Reshaping an antibody Fv against a Lachnospiraceae PTS EIIB protein

The surface covered by our antibody ran from a methionine-serine loop, along a helix bearing exposed leucines and lysines, to a neighbouring patch rich in proline and other nonpolar residues. It belonged to a PTS EIIB type-3 domain-containing protein from Lachnospiraceae.

Target sequence: MKRIVLICMSGLSTNLLVNKMKRTAKERGIEAEICAMSELAFTRYEKPTDVLLLGPQVSFRLEEMKQKLCPAGVRVALIEPENFARMDAEAVLQQAMEA

Starting Fv: VH: EVQLVESGGGLVQPGGSLRLSCAASGFTSGFSITNWVRQAPGKGLEWVGQIRIVGKYSTTHYAESVKGRFTISRDDSKNSLYLQMNSLKTEDTAVYYCARITLEGYIDVLYWGQGTTVTVSS VL: DIVMTQTPLSLSVTPGQPASISCKSSQSLLDDDDDYLLNWVLQKPGQSPQRLIYEASKRYSGVPDRFSGSGSGTDFTLKISRVEAEDVGVYYCMQLGLETTFGQGTKLEIK

The two are predicted to dock like this:
């Protein structure tokens, strides 16, 4: 079970993407727990996280989040802007599942 | 201060072409979703197509009724979006709106323009 | 394709009385019943559409608190607790996906 969190500033685009990612994972038999939240909500989030994906809207946060979270074993990555624009759930899920 | 202004509407014969513009001002986000929406006389709102912009990247989607005939494009230097309408039919007669969603704080805020009228008739 | 069905298509309401408008989608908008895609808009006579509700139940800034949205999954409702003359127009539910879909509209009139 891989736990994937997407950090966003808004619910519309990110929750649509998360919904598509959940459907893709189910169709492919991938065991993943996928959710989206604000950065503020994440500071209060108590569940373990394996992968934190940043939406392009918060790309300026990437280095700080890596510094804070990589020592705790969290892989932090930026969602490729083109894949976010396309809502390419398969590509984003593959990015989350890598290494 | 946020404004969307459509332009380029007019009278055209079936089979003709028009290019509509959606000029934007007062927007500060590099992310936006803009829908073209039309309203035939006496009818409800109908989605035409969408452009989703993330920095230099964009993707488009179209209603089946216009796919292959209509194309949405962007001109960042003018803060404008265009709807190129080719092979126009009488059924395309409508007021055309651009409806833009942009991020303001933590909210996706929806803005509408005033509309531009397209009449397709012989 | 998602189809949004509004009922009723027309309402005639005495000023000060409540109104209720239903919107039903042919498919669930999100798997976990979060309704981040559902919006309500109002088109007053002779005007372009204007925003009212986002995420099924949240009012945009400047929208009077007599407007409230509710619902999840496939069933959504817009309520006006006390209708005023300025509320006259056509109300649309609007889902915001890769394809955007509108309900047919509900015309609100004052008796």
């Amino acid at each position: 079970m891989k736990r994937i969190v997407l950090i966003c500033m808004s619910g519309l685009s990110t929750n649509l993407l998360v919904n598509k990612m959940k459907r893709t994972a189910k169709e492919r038999g991938i065991e993943a727990e996928i959710c989206a939240m604000s950065e503020l909500a994440f500071t209060r989030y108590e569940k373990p996280t394996d992968v934190l994906l940043l939406g392009p809207q918060v790309s300026f946060r990437l280095e700080e989040m890596k510094q804070k979270l990589c020592p705790a074993g969290v892989r932090v990555a930026l969602i490729e802007p083109e894949n976010f624009a396309r809502m390419d759930a398969e590509a984003v899920l593959q990015q989350a599942m890598e290494a | 201060e946020v404004q969307l202004v459509e332009s380029g509407g007019g009278l055209v014969q079936p089979g003709g072409s028009l290019r509509l513009s959606c000029a934007a001002s007062g927007f500060t986000s590099g992310f936006s979703i803009t829908n073209w929406v039309r309203q035939a006389p006496g009818k409800g709102l109908e989605w035409v197509g969408q452009i989703r912009i993330v920095g230099k990247y964009s993707t488009t989607h179209y209603a089946e009724s216009v796919k292959g005939r209509f194309t949405i494009s962007r001109d960042d230097s003018k803060n404008s979006l265009y709807l190129q309408m080719n092979s126009l039919k009488t059924e395309d007669t409508a007021v055309y709106y651009c409806a833009r969603i942009t991020l303001e704080g933590y909210i996706d805020v929806l803005y509408w323009g005033q509309g531009t009228t397209v009449t397709v008739s012989s | 394709d998602i189809v949004m069905t509004q009922t009723p298509l027309s309402l005639s309401v005495t000023p000060g009385q409540p109104a209720s408008i239903s919107c039903k989608s042919s498919q669930s908008l999100l798997d976990d019943d979060d309704d981040y895609l559902l919006n309500w808009v109002l088109q007053k006579p002779g005007q372009s559409p204007q925003r009212l509700i986002y995420e099924a139940s949240k009012r945009y800034s400047g929208v009077p608190d007599r407007f409230s949205g509710s619902g999840s999954g496939t069933d959504f409702t817009l309520k006006i607790s006390r209708v005023e003359a300025e509320d006259v127009g056509v109300y649309y539910c609007m889902q915001l996906g890769l394809e955007t879909t509108f309900g047919q509209g509900t015309k609100l009139e004052i008796k």

Every structure was predicted, and every effect came from a model's scoring of the interface rather than from measurement. Numbering is sequential along each chain; binder residues are marked VH or VL, and the rest are the target's. A script made each variant from the best design so far, the template.

At the start, the VH loops covered Met9, Ser10, Pro56, Gln57 and the stretch from Pro81 to Met87. VL lay along the helix, and both chains met Leu12.

1. VH Thr59 to Trp, VH Leu103 to Val and VH Tyr106 to Trp ranked lower than the starting design. The original residues had touched Arg86, Met9, Ser10 and Gln57. The variant could not be placed reliably on the target, so its contacts offered no explanation.

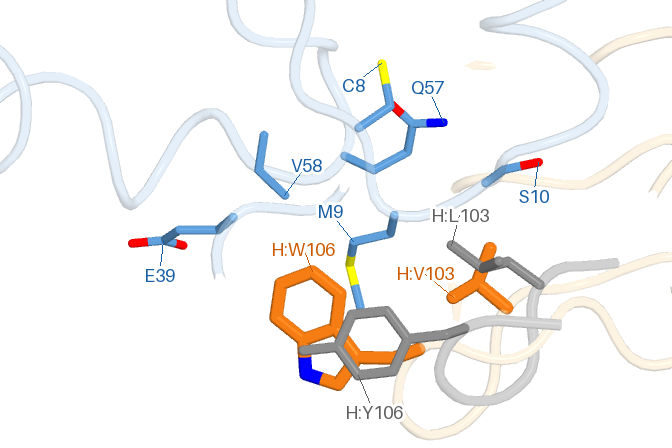
VH Tyr106 to Trp and VH Leu103 to Val near Met9, Ser10 and Gln57, with old side chains gray, new ones orange and target residues blue. These views use one predicted model apiece and draw its polar contacts as dashes; only those that persist from model to model count as bonds in the text.

2. With VH Arg52 to Phe, VH Gly55 to Leu and VL Leu37 to Tyr, predicted binding was improved. VH Phe52 gave up arginine's hydrogen bond to Ser13 but still lay against it, kept Ala85 and Met87, and added Phe84. VH Leu55 reached Pro81, which glycine had not, and VL Tyr37 exchanged Leu16 for Leu12 and Asn15. Covering nonpolar surface with nonpolar side chains plausibly helped, though no swap was tested alone. This became the template.

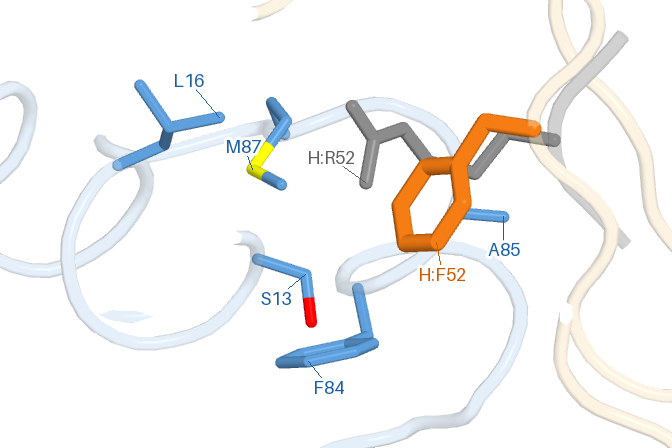
VH Arg52 to Phe among Ser13, Phe84, Ala85 and Met87.

3. VH Phe52 to Leu, VL Tyr36 to Thr and VL Tyr37 to Phe ranked far lower. VH Leu52 held Ala85 and Met87 but lost Ser13 and Phe84, suggesting that it filled the site less fully. VL Phe37 kept the tyrosine's partners and added Gly11, while VL position 36 had no lasting contact either way.

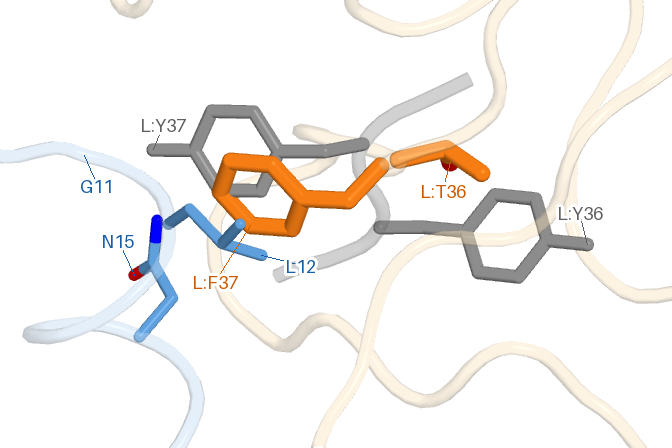
VL Tyr37 to Phe and VL Tyr36 to Thr beside Gly11, Leu12 and Asn15.

4. The predicted effect of VH Phe52 to Arg, VH Asp108 to Pro and VL Tyr37 to Gln was strongly negative. No dependable complex emerged. VH Asp108 had hydrogen-bonded to the backbone of Leu12, something a proline side chain cannot do, and the ring against Phe84 was gone too.

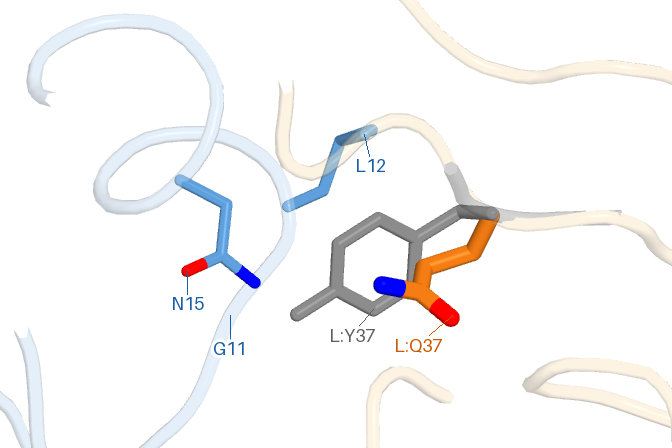
VL Tyr37 to Gln, laid onto the template's pose, near Gly11, Leu12 and Asn15.

5. VH Phe52 to Ser, VH Tyr57 to Phe and VL Tyr37 to Glu gave a variant far inferior by the score. Its placement was uncertain. Small or charged residues had replaced the rings against Phe84 and Leu12, perhaps leaving nonpolar surface uncovered.

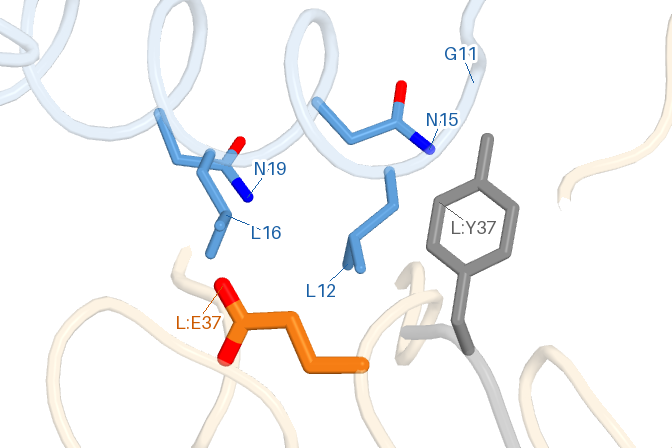
VL Tyr37 to Glu near Leu12, Asn15 and Asn19.

6. After VH Tyr57 to Phe, VH Leu103 to Val and VL Asp32 to Asn, predicted binding was essentially unchanged. VH Phe57 still rested on Pro81 and Glu82, so the hydroxyl appeared dispensable. VH Val103 kept Met9 and Ser10, and VL Asn32 grazed Asn19 where aspartate had lacked a steady partner. The template stayed.

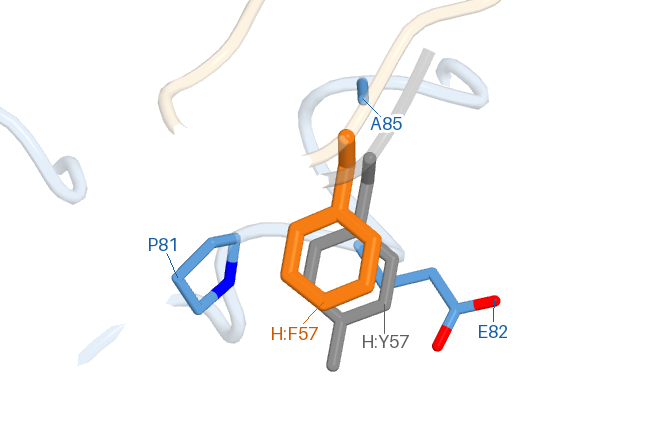
VH Tyr57 to Phe beside Pro81, Glu82 and Ala85.

7. VH Leu55 to Met, VL Asp32 to Glu and VL Leu96 to Ser ranked much lower. The leucines had touched Pro81 and Leu12, respectively. Serine may have been too small and polar for Leu12, but there was no trustworthy structure to confirm it.

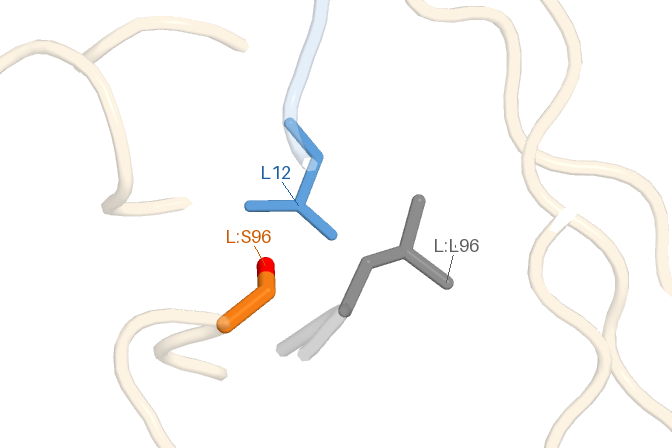
VL Leu96 to Ser next to Leu12.

8. For VH Phe31 to Asn, VH Ile33 to Tyr and VH Val54 to Leu, the predicted effect was negative. VH Asn31 lost the ring's contacts with Pro56 and Gln57. VH Tyr33 added Leu16 to Leu12, and VH Leu54 traded Pro81 for Gln57. The gains, including VL contacts with Asn15 and Asn19, apparently did not compensate.

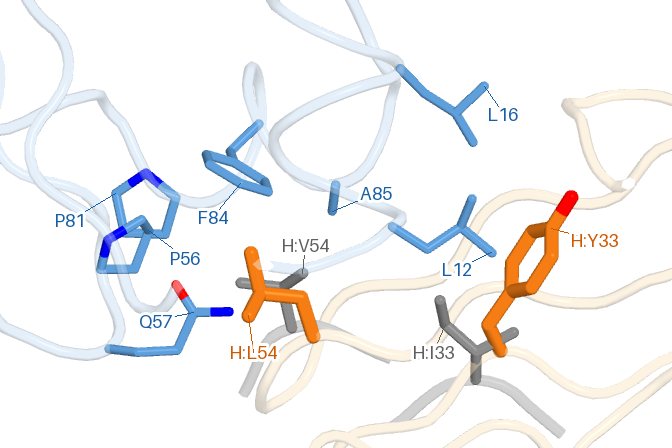
VH Val54 to Leu and VH Ile33 to Tyr with Leu12, Leu16, Pro56 and Phe84.

9. VH Ile107 to Thr, VL Tyr37 to Met and VL Leu98 to Tyr sharply reduced predicted binding. VH Ile107 had made no steady contact, whereas VL Tyr37 had covered Leu12 and Asn15, and VL Leu98 had met Met87. With the new arrangement unresolved, the cause remained open.

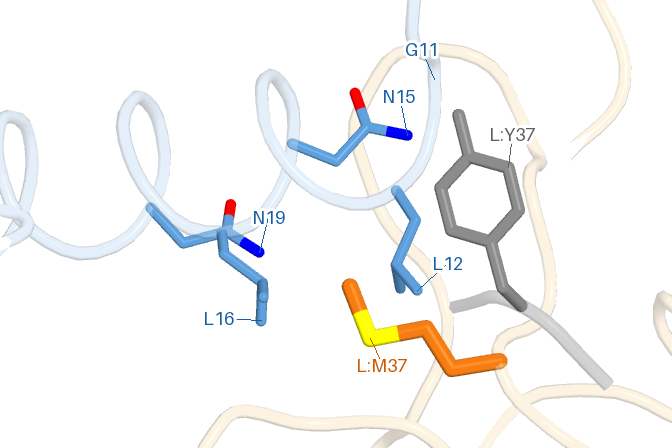
VL Tyr37 to Met near Leu12, Asn15 and Leu16.

10. The variant carrying VH Leu103 to Phe, VH Asp108 to Pro and VL Leu29 to Asn ranked far lower. It found no convincing position. Proline again removed the side-chain bond to the Leu12 backbone and may also have distorted the loop facing Met9 and Ser10.

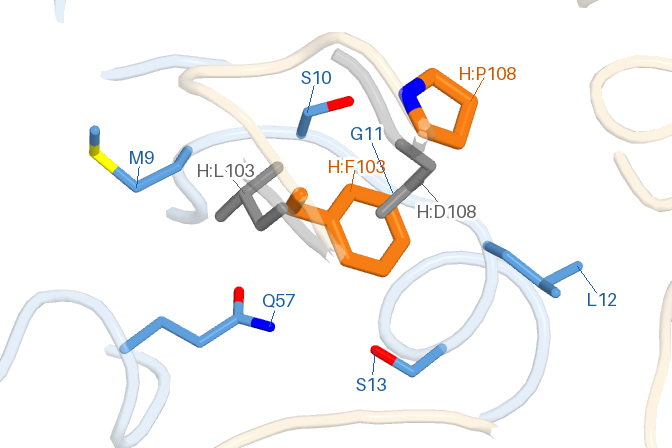
VH Leu103 to Phe and VH Asp108 to Pro, laid onto the template's pose, near Met9, Ser10 and Leu12.

11. VH Asp108 to Thr, VL Asp32 to Glu and VL Gly97 to Ser proved greatly inferior by the score. The modelled complex was unreliable. The two VL residues had offered only a glancing touch on Leu16, which made the aspartate's bond to Leu12 the likelier loss.

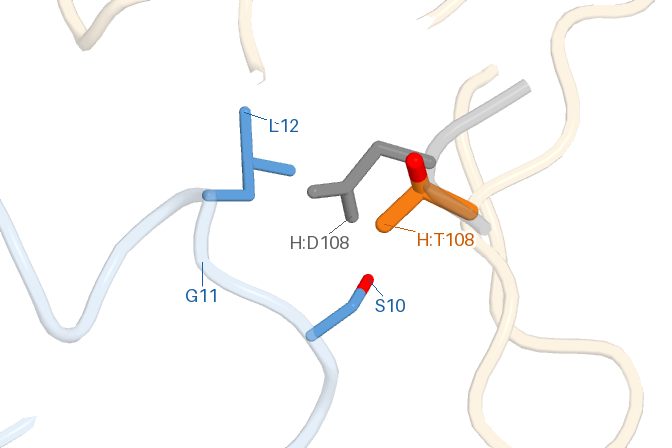
VH Asp108 to Thr beside Ser10, Gly11 and Leu12.

12. With VH Tyr106 to Gly, VH Asp108 to Asn and VL Tyr37 to Leu, predicted binding was greatly reduced. No clear binding mode appeared. Asparagine resembles aspartate without its charge, so charge may have mattered, but the rings against Met9, Leu12 and Asn15 left at the same time.

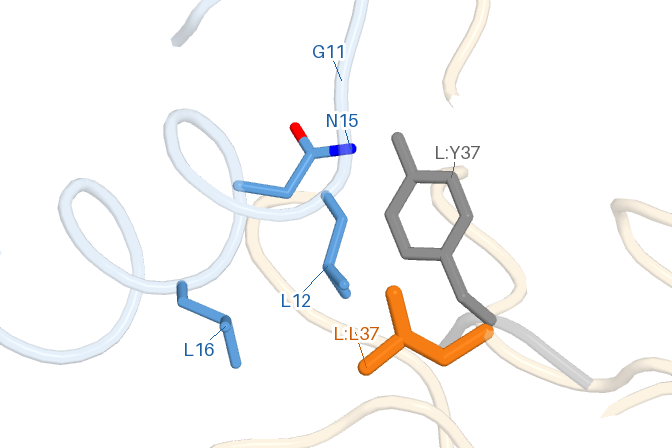
VL Tyr37 to Leu, laid onto the template's pose, near Leu12, Asn15 and Leu16.

13. VH Thr59 to Phe, VL Tyr37 to Trp and VL Leu96 to Tyr had a strongly negative predicted effect. Phenylalanine lacked the hydroxyl of VH Thr59, which had bonded to the Ala85 backbone. The larger VL residues might have crowded Leu12, though the geometry was too uncertain to tell.

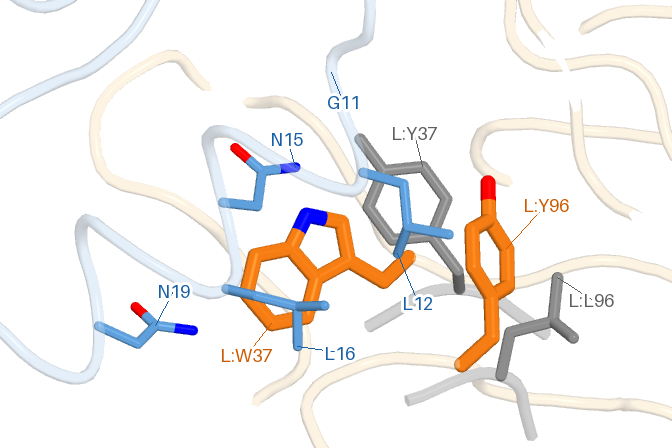
VL Tyr37 to Trp and VL Leu96 to Tyr around Leu12, Asn15 and Leu16.

14. VH Lys56 to Glu, VH Thr102 to Pro and VL Asp31 to Glu ranked higher. Neither VH position held the target before or after, while the longer VL Glu31 just reached Lys26. Elsewhere, VH Leu103 exchanged Met9 for Ser13, and VL Leu30 picked up Asn19. These shifts explained little; better charge matching or a stiffer loop was possible. All three swaps entered the template.

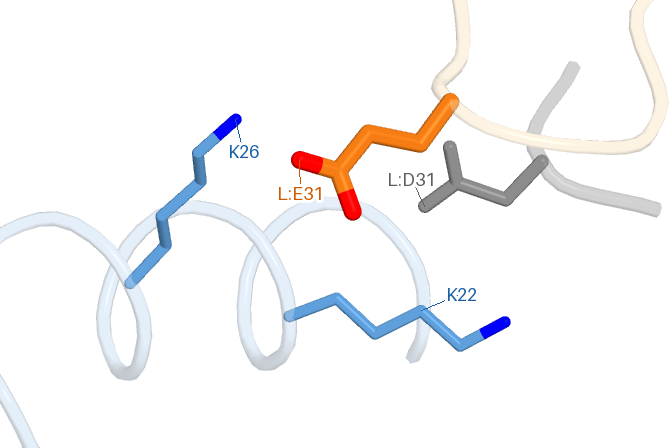
VL Asp31 to Glu near Lys22 and Lys26.

15. VH Phe31 to Val, VH Leu103 to Asn and VH Gly105 to Phe were together inferior by the score. VH Val31 kept Gln57 but lost Pro56. VH Asn103 hydrogen-bonded to Ser10 but let go of Ser13 and Gln57, and VH Asp108 lost its own bond to Ser10. New bonds, including one between the backbones of VH Phe105 and Met9, seemingly fell short of replacing these.

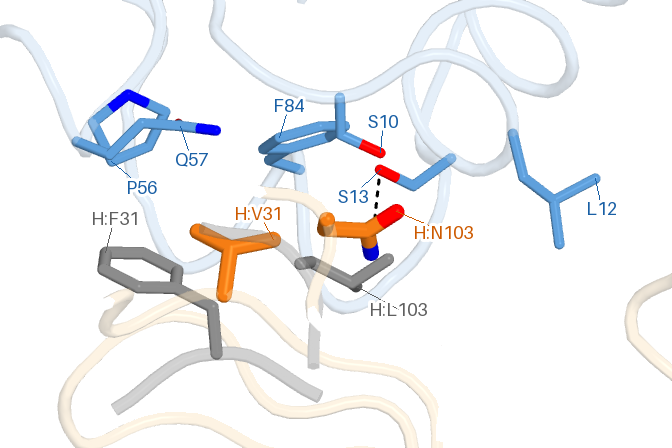
VH Leu103 to Asn and VH Phe31 to Val with Ser10, Ser13, Pro56 and Gln57.

16. The predicted effect of VH Tyr106 to Glu, VL Tyr36 to Pro and VL Tyr37 to Gln was positive. VH Glu106, like the tyrosine, only brushed the target around Met9. VL Pro36 left Asn15, and VL Gln37 kept just Leu12, shedding hydrogen bonds to Asn15, Leu16 and Asn19. However, VL Asp34 gained a salt bridge to Lys22, and the backbone of VL Asp35 bonded to Asn15, so the loop may have settled more favorably. This became the template.

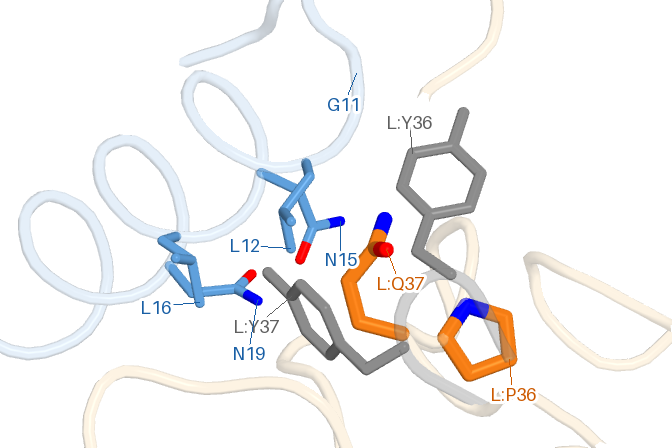
VL Tyr37 to Gln and VL Tyr36 to Pro beside Leu12, Asn15 and Asn19.

17. VH Phe31 to Tyr, VH Leu103 to Phe and VH Asp108 to Gln ranked far lower. VH Tyr31 added a bond to the Pro56 backbone, and VH Phe103 kept its packing but lost the backbone bond to Gln57. VH Gln108 merely skimmed Leu12, whereas aspartate had hydrogen-bonded to Ser10 and the backbones of Gly11 and Leu12. Losing that network was probably the main cost.

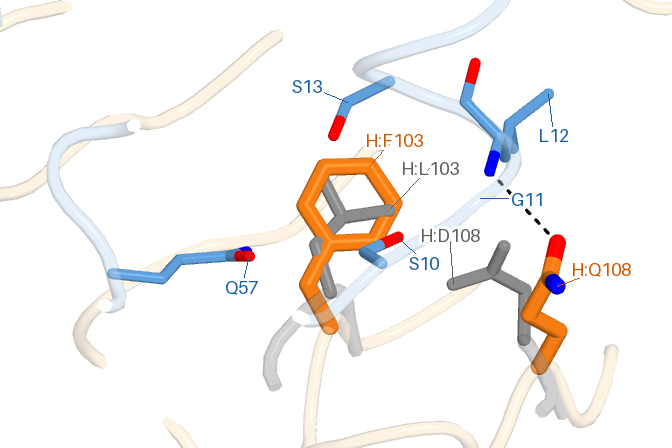
VH Leu103 to Phe and VH Asp108 to Gln near Ser10, Gly11, Leu12 and Gln57.

Variant 16 was the best overall, ranking far higher than the start, with a confidently predicted interface. Its accumulated changes were Phe52, Leu55, Glu56, Pro102 and Glu106 in VH, and Glu31, Pro36 and Gln37 in VL.

Final Fv: VH: EVQLVESGGGLVQPGGSLRLSCAASGFTSGFSITNWVRQAPGKGLEWVGQIFIVLEYSTTHYAESVKGRFTISRDDSKNSLYLQMNSLKTEDTAVYYCARIPLEGEIDVLYWGQGTTVTVSS VL: DIVMTQTPLSLSVTPGQPASISCKSSQSLLEDDDDPQLNWVLQKPGQSPQRLIYEASKRYSGVPDRFSGSGSGTDFTLKISRVEAEDVGVYYCMQLGLETTFGQGTKLEIK

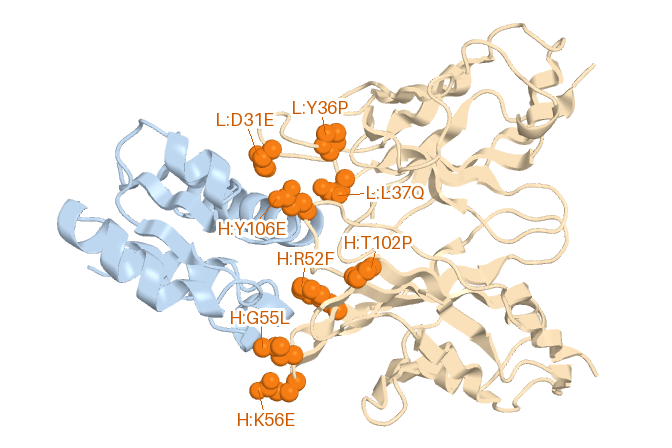
The whole final complex, with the target pale blue, the binder pale orange and side chains that differ from the start as orange spheres.

So what did this target want? Because swaps always came in groups, the answers are inferences. The predictions favored aspartate at VH 108, where a short carboxylate can accept hydrogen bonds from Ser10 and the backbone at the start of the helix. They favored nonpolar cover nearby: VH Phe31 on Pro56, VH Phe52 on Phe84 and Met87, and VH Val54, VH Leu55 and a ring at VH 57 around Pro81. VH Ile33, VH Ile101 and VH Leu103 surrounded Leu12, while VH Thr59 bonded to Ala85 and VL Leu98 met Met87. Facing Lys22 and Lys26, they favored acidic side chains at VL 31, 32 and 34.

The predictions argued against replacing VH Asp108, VH Phe52, VH Phe31 or VL Leu96, since every variant that did so ranked lower. Nor did they reliably reward extra bulk or added hydrogen bonds, which were best sought with the aspartate and its nonpolar surroundings left intact.